# Minibinder designs against a MaoC/PaaZ C-terminal domain-containing protein

The target was a MaoC/PaaZ C-terminal domain-containing protein from an unclassified Aeromicrobium.

Target sequence: MPDLDGTWSWMPDAGDPRRYAEISHDASGIHLDDELARREGLPGVILHGMHVFGQVVSILDRESGGAPLSRVRVRFAGVAVPEATIDVTCADGGAGVTFTAQQRERQVLRAGWATFDDGRPEDA

Starting binder sequence: NEEEEEEGELELDIRIREGEVDEEDARRPLSRLSSAADAPPRAGVLRVTITPAQLRLIARPFLR

The predicted pose of the binder on its target:
């Protein structure tokens, strides 16, 4: 396996929540309506948690050299906002890869674990 | 209502395997996962099995 130890960063675009709502079919107001989100105690519209997770999946797929993912597990620890950098940190965990995602000083994803298909079907 | 109450965070556990799943089924799990990920904190684990093609749909905005 390629070395997956590292940190990768990106800054989500202000339009990403609307784009992801179309893809995911999750058009909840906390992603599309600033006033509604603030009434719910949020800083304004937030990213879908699955948007952040999807970016992690993309990083894992790219950095593994194309090894097929067989399992991904994570806890959603906090929200993320557009237009601020998100950092994903991965580390070799022996049988798989551990990962986290952070925005500024807050965890967005924690306790991440990913494994890759080594030819052993776990669900067969 | 599939999770027990516990202060904390939702855990998402996804398995990826080849299988026969149409695109509508792929969208259904994604919508459910997306809603659960952003709901108020709840204890529990959400387990889903998807195909590699469905996984690519989740990551599609980032495949460049």
């Amino acid at each position: 396996m390629p070395d997956l130890d590292g940190t990768w960063s990106w800054m989500p675009d202000a339009g990403d929540p609307r784009r992801y709502a179309e893809i995911s079919h999750d058009a909840s107001g906390i992603h599309l309506d600033d006033e509604l989100a603030r009434r719910e105690g949020l800083p304004g519209v937030i990213l879908h948690g699955m948007h952040v997770f999807g970016q992690v999946v993309s990083i894992l797929d790219r950095e593994s050299g194309g090894a097929p993912l067989s399992r991904v597990r994570v806890r959603f620890a906090g929200v993320a906002v557009p237009e601020a950098t998100i950092d994903v940190t991965c580390a070799d965990g022996g049988a798989g890869v551990t990962f986290t995602a952070q925005q500024r000083e807050r965890q967005v994803l924690r306790a991440g674990w990913a494994t890759f298909d080594d030819g052993r079907p776990e669900d067969a | 209502n599939e999770e027990e109450e516990e202060e904390g965070e939702l855990e998402l556990d996804i398995r990826i395997r080849e299988g026969e799943v149409d695109e509508e089924d792929a969208r259904r799990p994604l919508s459910r996962l997306s809603s659960a990920a952003d709901a108020p904190p709840r204890a529990g684990v959400l387990r889903v099995t998807i195909t590699p093609a469905q996984l690519r749909l989740i990551a599609r905005p980032f495949l460049r």

All structures and effects on binding described here were computed, and none was measured in an experiment.

## The first helix and the paired strand

Design 1, Arg27Glu, left predicted affinity about where it began. Arg27, in the binder's first helix, had rested against the target's His25, whereas the shorter, acidic glutamate found no lasting partner. That contact appeared to contribute little, and the starting sequence remained the current lead.

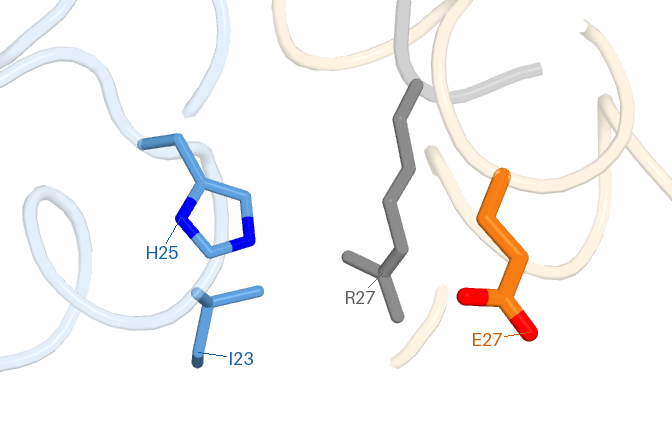
Arg27Glu near the target's Ile23 and His25, with the old side chain in gray, the new one in orange and target residues in blue. Here and below, any dashes link polar atoms that lie close in one sampled model; some don't hold up in repeat predictions, and the text doesn't count them.

Design 2, Leu12Phe/Arg15Ile/Leu55Pro, was a far poorer predicted binder and could not be placed reliably on the target. In the current lead, Leu12 and Arg15 belonged to a strand that paired with a target strand. Leu12 formed a backbone hydrogen bond with the target's Val74 and nestled among its Met50, Phe53 and Phe76, while Arg15 lay near its Arg71. Leu55, in the binder's second helix, met the target's Val57 and Leu69. Phenylalanine may have crowded the hydrophobic site, or proline may have distorted the helix, but the effects could not be separated.

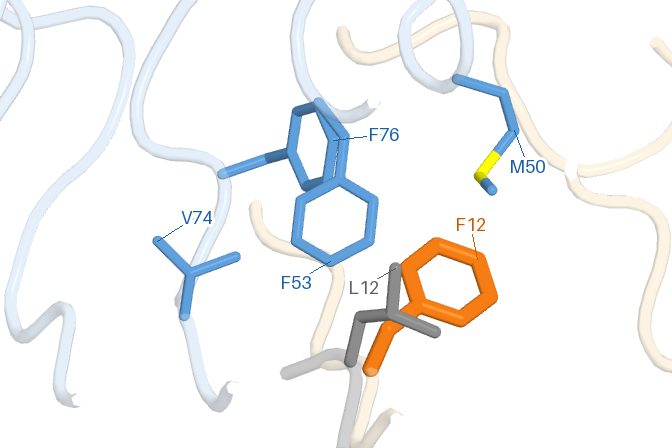
Leu12Phe with the target's Met50, Phe53, Val74 and Phe76.

## The C-terminal loop and the strand's side chains

Design 3, Arg15Gln/Phe62Thr, made no real difference to predicted affinity. Glutamine removed a positive charge from beside the target's Arg71 and only grazed that residue and Ser70. In the binder's C-terminal loop, Phe62 had covered the target's His51, Gly54 and Gln55, of which the smaller threonine reached only His51. Either both edits mattered little or they offset each other.

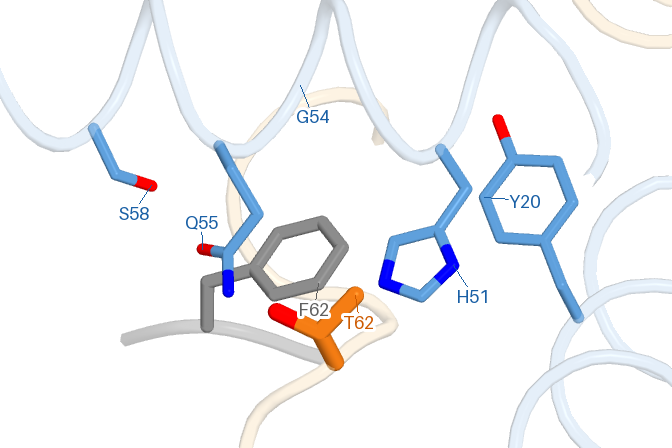
Phe62Thr with the target's Tyr20, His51, Gly54, Gln55 and Ser58.

With Arg15Asp/Phe62Leu, design 4 was expected to bind about as well as the current lead. Aspartate might have attracted the target's Arg71, but it formed no salt bridge and merely brushed Ser70. Leu62 kept the contact with the target's His51 and exchanged Gly54 and Gln55 for Asp16 and Tyr20. Neither this pair nor the previous one was carried forward.

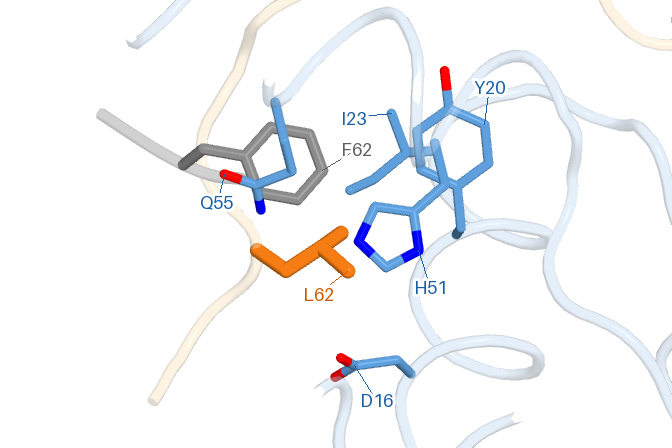
Phe62Leu, with the old binder laid onto the new pose, beside the target's Asp16, Tyr20, Ile23, His51 and Gln55.

Predicted affinity rose with Glu11Leu, the only edit in design 5, which became the current lead. Glu11, on the paired strand, had lain against the target's Arg73 and Arg75 and formed a salt bridge with the latter. Leucine gave up that bridge but still leaned on Arg75, and the neighboring binder residue Leu10 gained packing against the target's Phe76. Exposed salt bridges often yield little because both charges are well solvated. Leucine favors strand conformations and can cover the hydrocarbon part of an arginine, which may have been worth more here.

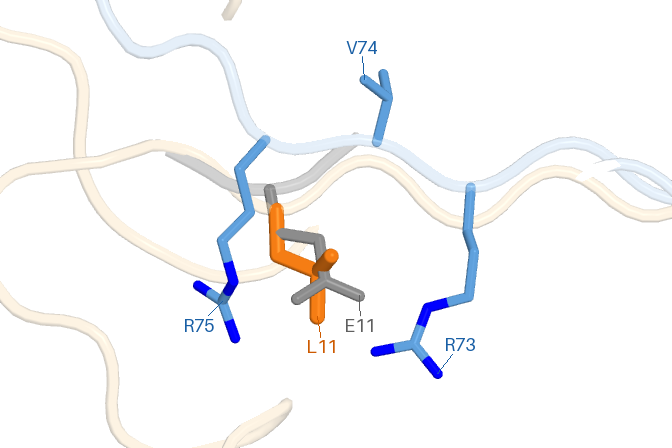
Glu11Leu with the target's Arg73, Val74 and Arg75.

Design 6, Ile14Trp/Ala37Leu/Phe62Gly, was strongly disfavored by the calculation. Trp14 kept the isoleucine's backbone hydrogen bond to the target's Val72 and its contact with Phe53, and also reached Met50. In the first helix, Leu37 still met the target's Met50 and Phe76 but lost the alanine's contact with Gly49. Gly62, having no side chain, gave up all of the phenylalanine's packing. Two larger residues around the target's Met50 may have been too much bulk, although the loss at binder position 62 could also have contributed.

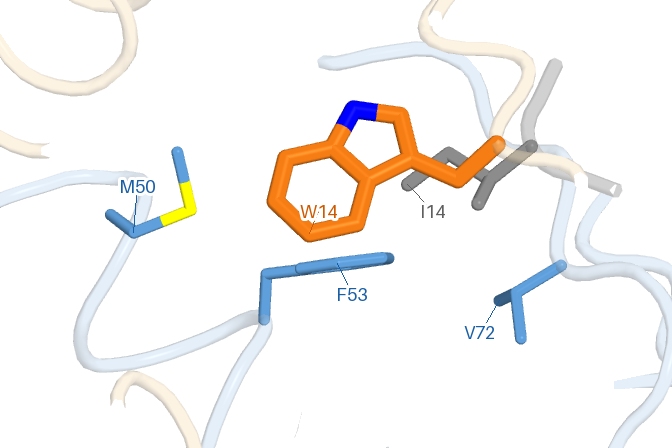
Ile14Trp with the target's Met50, Phe53 and Val72.

In design 7, Ile14Leu/Ile16Tyr, predicted affinity fell sharply, and no trustworthy model of the complex emerged. Both isoleucines had helped pair the strands: Ile14 bonded to the backbone of the target's Val72 and touched Phe53, while Ile16 bonded to Ser70 and lay along Leu69 to Arg71. Beta-branched side chains suit strands, so losing both may have weakened the pairing, or the tyrosine may not have fitted. Design 5 stayed the current lead.

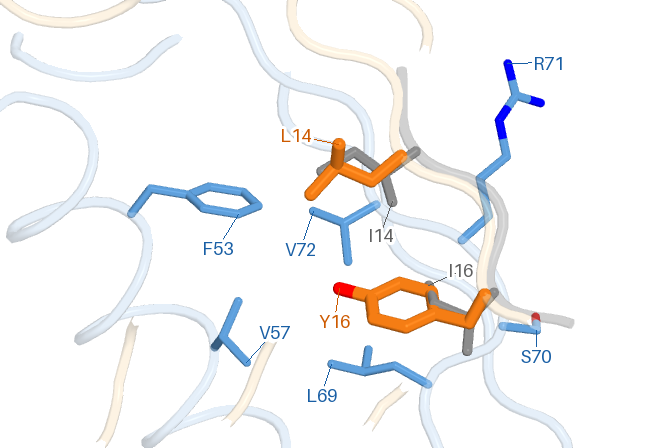
Ile14Leu/Ile16Tyr with the target's Phe53, Val57 and Leu69 to Val72.

## The first helix and the binder's loops

Design 8, Pro40Arg/Phe62Leu, was a better predicted binder and took over as the current lead, retaining Leu11. In the loop after the first helix, Pro40 had touched the target's Ile46 and Val79, and the longer arginine reached Leu42 instead. Leu62 again traded the target's Gly54 and Gln55 for Asp16 and Tyr20 while keeping His51. Phe62Leu had brought no gain in design 4, which hinted at a role for Arg40, but neither edit was tested alone.

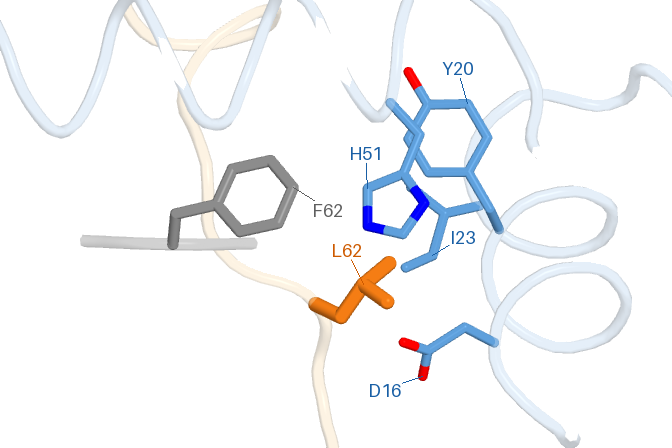
Phe62Leu, with the old binder superposed on the new pose, near the target's Asp16, Tyr20, Ile23 and His51.

Ser35Arg/Leu63Glu, in design 9, was expected neither to help nor to hurt. Ser35, in the first helix, had no persistent contact in the current lead, whereas arginine was long enough to hydrogen-bond to the backbone of the target's His25 and lie against Asp26. Position 63, in the C-terminal loop, engaged the target with neither side chain. The pair was not kept.

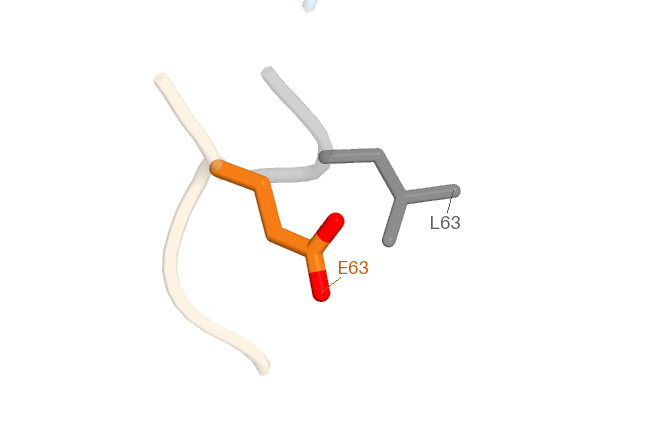
Leu63Glu, with no target residue close enough to be drawn.

Design 10 carried Ser35Arg alone, and predicted affinity again held level. The arginine made the same contacts with the target's His25 and Asp26, and the binder's Arg27 gained a hydrogen bond to the backbone of the target's Ile23. These polar contacts may have only repaid the cost of shedding water and restraining long, flexible side chains.

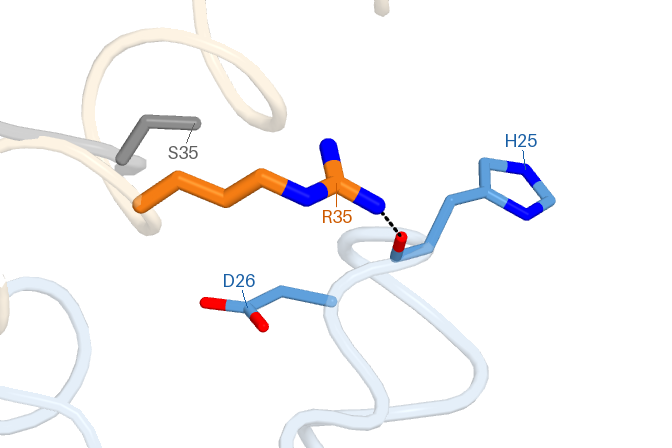
Ser35Arg with the target's His25 and Asp26.

## The end of the first helix and the strand pairing

Design 11, Asp38Ser/Leu62Phe, was expected to be a weaker binder than the current lead. Asp38, at the end of the first helix, had hydrogen-bonded to the target's His31 and the backbone of Gly49 and had packed against His31 and His48. Serine made only glancing contact with His31 and Asp26. The binder's Arg42 also lost its hold on the target's Phe76 and Gly78. The restored Phe62 touched the target's Asp16, Arg19 and His51 in place of leucine's Asp16, Tyr20 and His51, so either edit could have contributed.

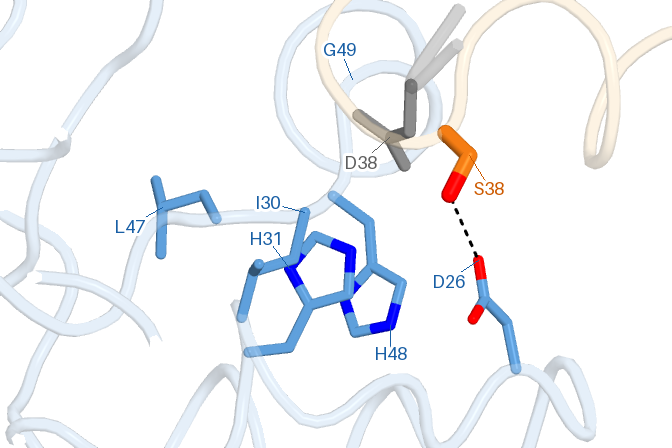
Asp38Ser with the target's Asp26, Ile30, His31 and Leu47 to Gly49.

The calculation also disfavored design 12, Asp38Thr. Threonine lost the aspartate's hydrogen bonds and only skimmed the target's Ile46 and Val79, and the binder's Arg42 again let go of the target's Phe76 and Gly78. This single edit showed that position 38 mattered. The carboxylate's hydrogen bonds apparently outweighed any repulsion from the target's nearby Asp26, and a short hydroxyl side chain could not replace them.

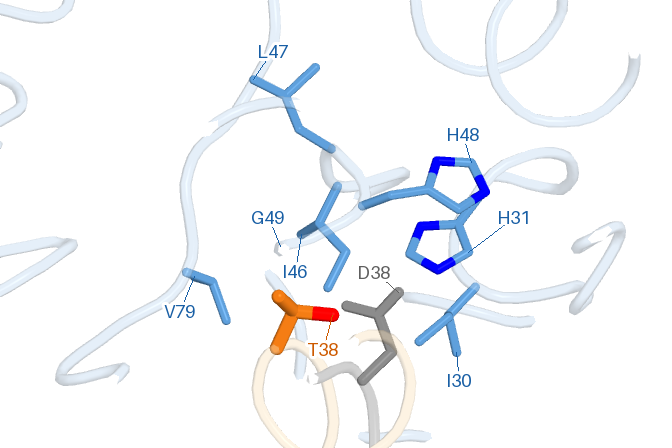
Asp38Thr with the target's Ile30, His31, Ile46 to Gly49 and Val79.

Design 13, Ile16Val/Glu18Pro/Arg60Tyr, left predicted affinity essentially unchanged. Val16, smaller but still beta-branched, preserved the backbone bond to the target's Ser70 and the packing on Leu69 and Ser70, losing only Arg71. Loop position 18 stayed out of contact. In the C-terminal loop, Tyr60 lay against the target's Ser58 and Asp61 and hydrogen-bonded to the latter, where arginine had had no stable partner. Gains and losses may have balanced, and design 8 remained the current lead.

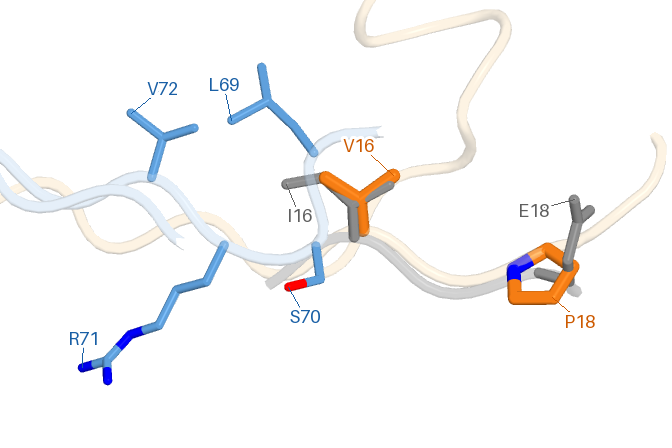
Ile16Val/Glu18Pro with the target's Leu69, Ser70, Arg71 and Val72.

Predicted affinity fell in design 14, Leu11Glu/Ala43Gly. Like the leucine, Glu11 touched the target's Arg73 and Arg75, and it restored the salt bridge to Arg75. However, the binder's Leu10 and Arg42 both lost contact with the target's Phe76. Loop position 43 had no steady contact either way, though glycine could have loosened the loop. The result agreed with the preference for leucine seen in design 5.

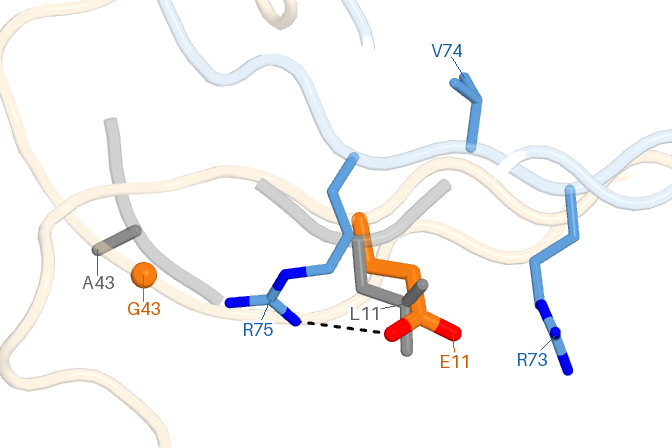
Leu11Glu/Ala43Gly with the target's Arg73, Val74 and Arg75.

Design 15, Glu3Asp/Asp38Thr/Pro61Ala, was a poorer predicted binder. Near the binder's N-terminus, Glu3 had formed salt bridges with the target's Arg71 and Arg73, which the shorter aspartate did not maintain. Thr38 again lacked the hydrogen bonds to the target's His31 and Gly49. Ala61 came lightly against the target's Tyr20 and Ile23, where proline had lacked a lasting contact in the current lead. Asp38Thr had been enough to lower predicted affinity by itself, so the cost of the other edits, if any, was unclear.

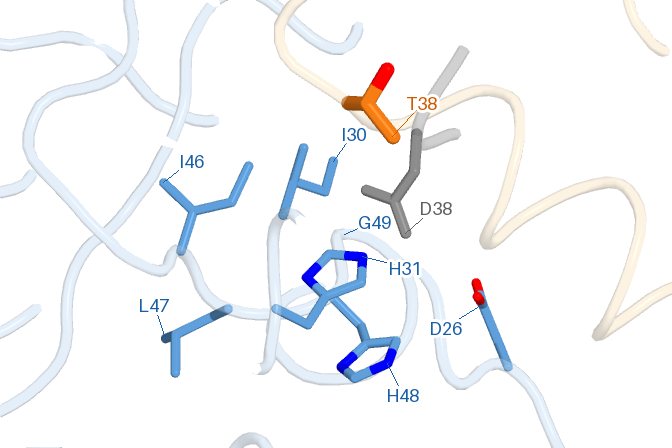
Asp38Thr with the target's Asp26, Ile30, His31 and Ile46 to Gly49.

## The periphery of the interface

Design 16, Ser35Arg/Arg60Tyr/Pro61Ala, was favored by the calculation and replaced design 8 as the current lead. All three positions had lacked steady contacts. Arg35 now hydrogen-bonded to the target's His25 and Asp26, Tyr60 packed against Ser58 and Asp61 with a hydrogen bond to Asp61, and Ala61 settled on Tyr20. Each edit had appeared before in a design that did not improve. Small contributions may have added up, or removing the proline may have let the loop seat its tyrosine better.

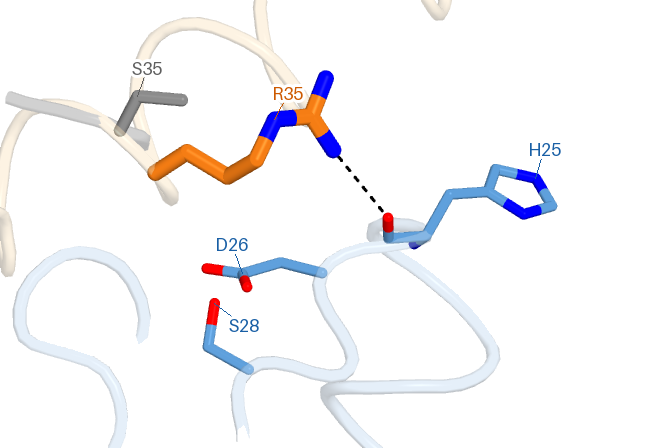
Ser35Arg with the target's His25, Asp26 and Ser28.

Arg15Lys, in design 17, had no appreciable effect on predicted affinity and was not kept. Arginine had lain against the target's Arg71 despite their like charges, while lysine made only faint contact with Ser70 and Arg71. Together with designs 3 and 4, this suggested that the side chain at this strand position counted for little.

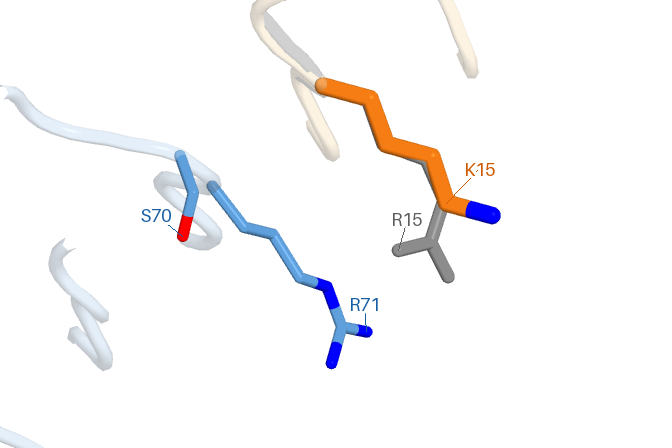
Arg15Lys with the target's Ser70 and Arg71.

Design 18, Pro29Leu/Leu63Glu, was expected to be a stronger binder and became the current lead. Glu63 formed a salt bridge with the target's Arg62, where leucine had had no partner. It had made no such bridge in design 9, so the intervening edits at binder positions 60 and 61 may have brought it into reach. Position 29 had no steady target contact with either residue, but replacing proline may have steadied the first helix, whose Arg27 gained a hydrogen bond to the target's His25. The gain could not be assigned to either edit alone.

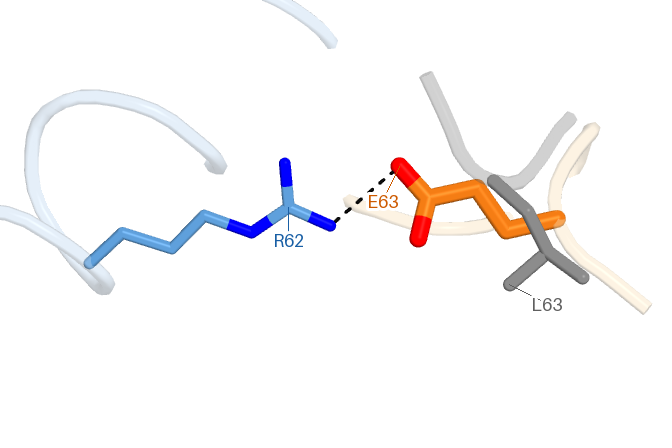
Leu63Glu with the target's Arg62.

## The interface as a whole

Design 18 was the best overall, a far better predicted binder than the start, with a confidently modelled interface. It carried Glu11Leu/Pro29Leu/Ser35Arg/Pro40Arg/Arg60Tyr/Pro61Ala/Phe62Leu/Leu63Glu.

Final binder sequence: NEEEEEEGELLLDIRIREGEVDEEDARRLLSRLSRAADARPRAGVLRVTITPAQLRLIAYALER

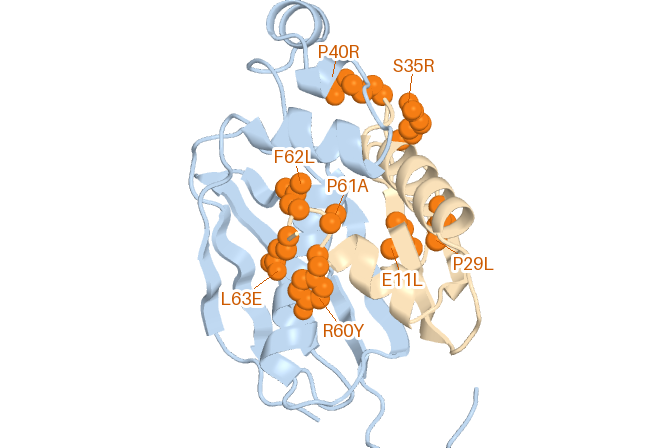
The whole final complex, with the target in pale blue, the binder in pale orange and side chains that differ from the start as orange spheres.

The predictions favored a binder strand that paired, through positions 10, 12, 14 and 16, with the target's Phe76, Val74, Val72 and Ser70. Medium-sized aliphatic side chains suited this core: Leu12 and Ile14 against the target's Phe53, and isoleucine or valine at 16 against Leu69. Leucine was preferred to glutamate at binder position 11, while position 15 appeared tolerant. Beside the strand, the binder's Leu33, Ala37, Leu55 and Ile58 covered the hydrophobic surface formed by the target's Met50, Phe53, Val57, Leu69 and Phe76. The clearest polar preference was for the binder's Asp38, bonded to the target's His31 and Gly49.

At the periphery, the calculation favored combinations that reached more of the target. These placed the binder's Arg35 by the target's Asp26, Arg40 by Glu40 and Leu42, Tyr60 by Asp61, Ala61 and Leu62 near Tyr20, and Glu63 by Arg62. The predictions argued against short hydroxyl side chains at binder position 38. They also argued against aromatic residues at 12, 14 or 16, a larger residue at 37, proline at 55 and glycine at 62, although these were tested only alongside other edits.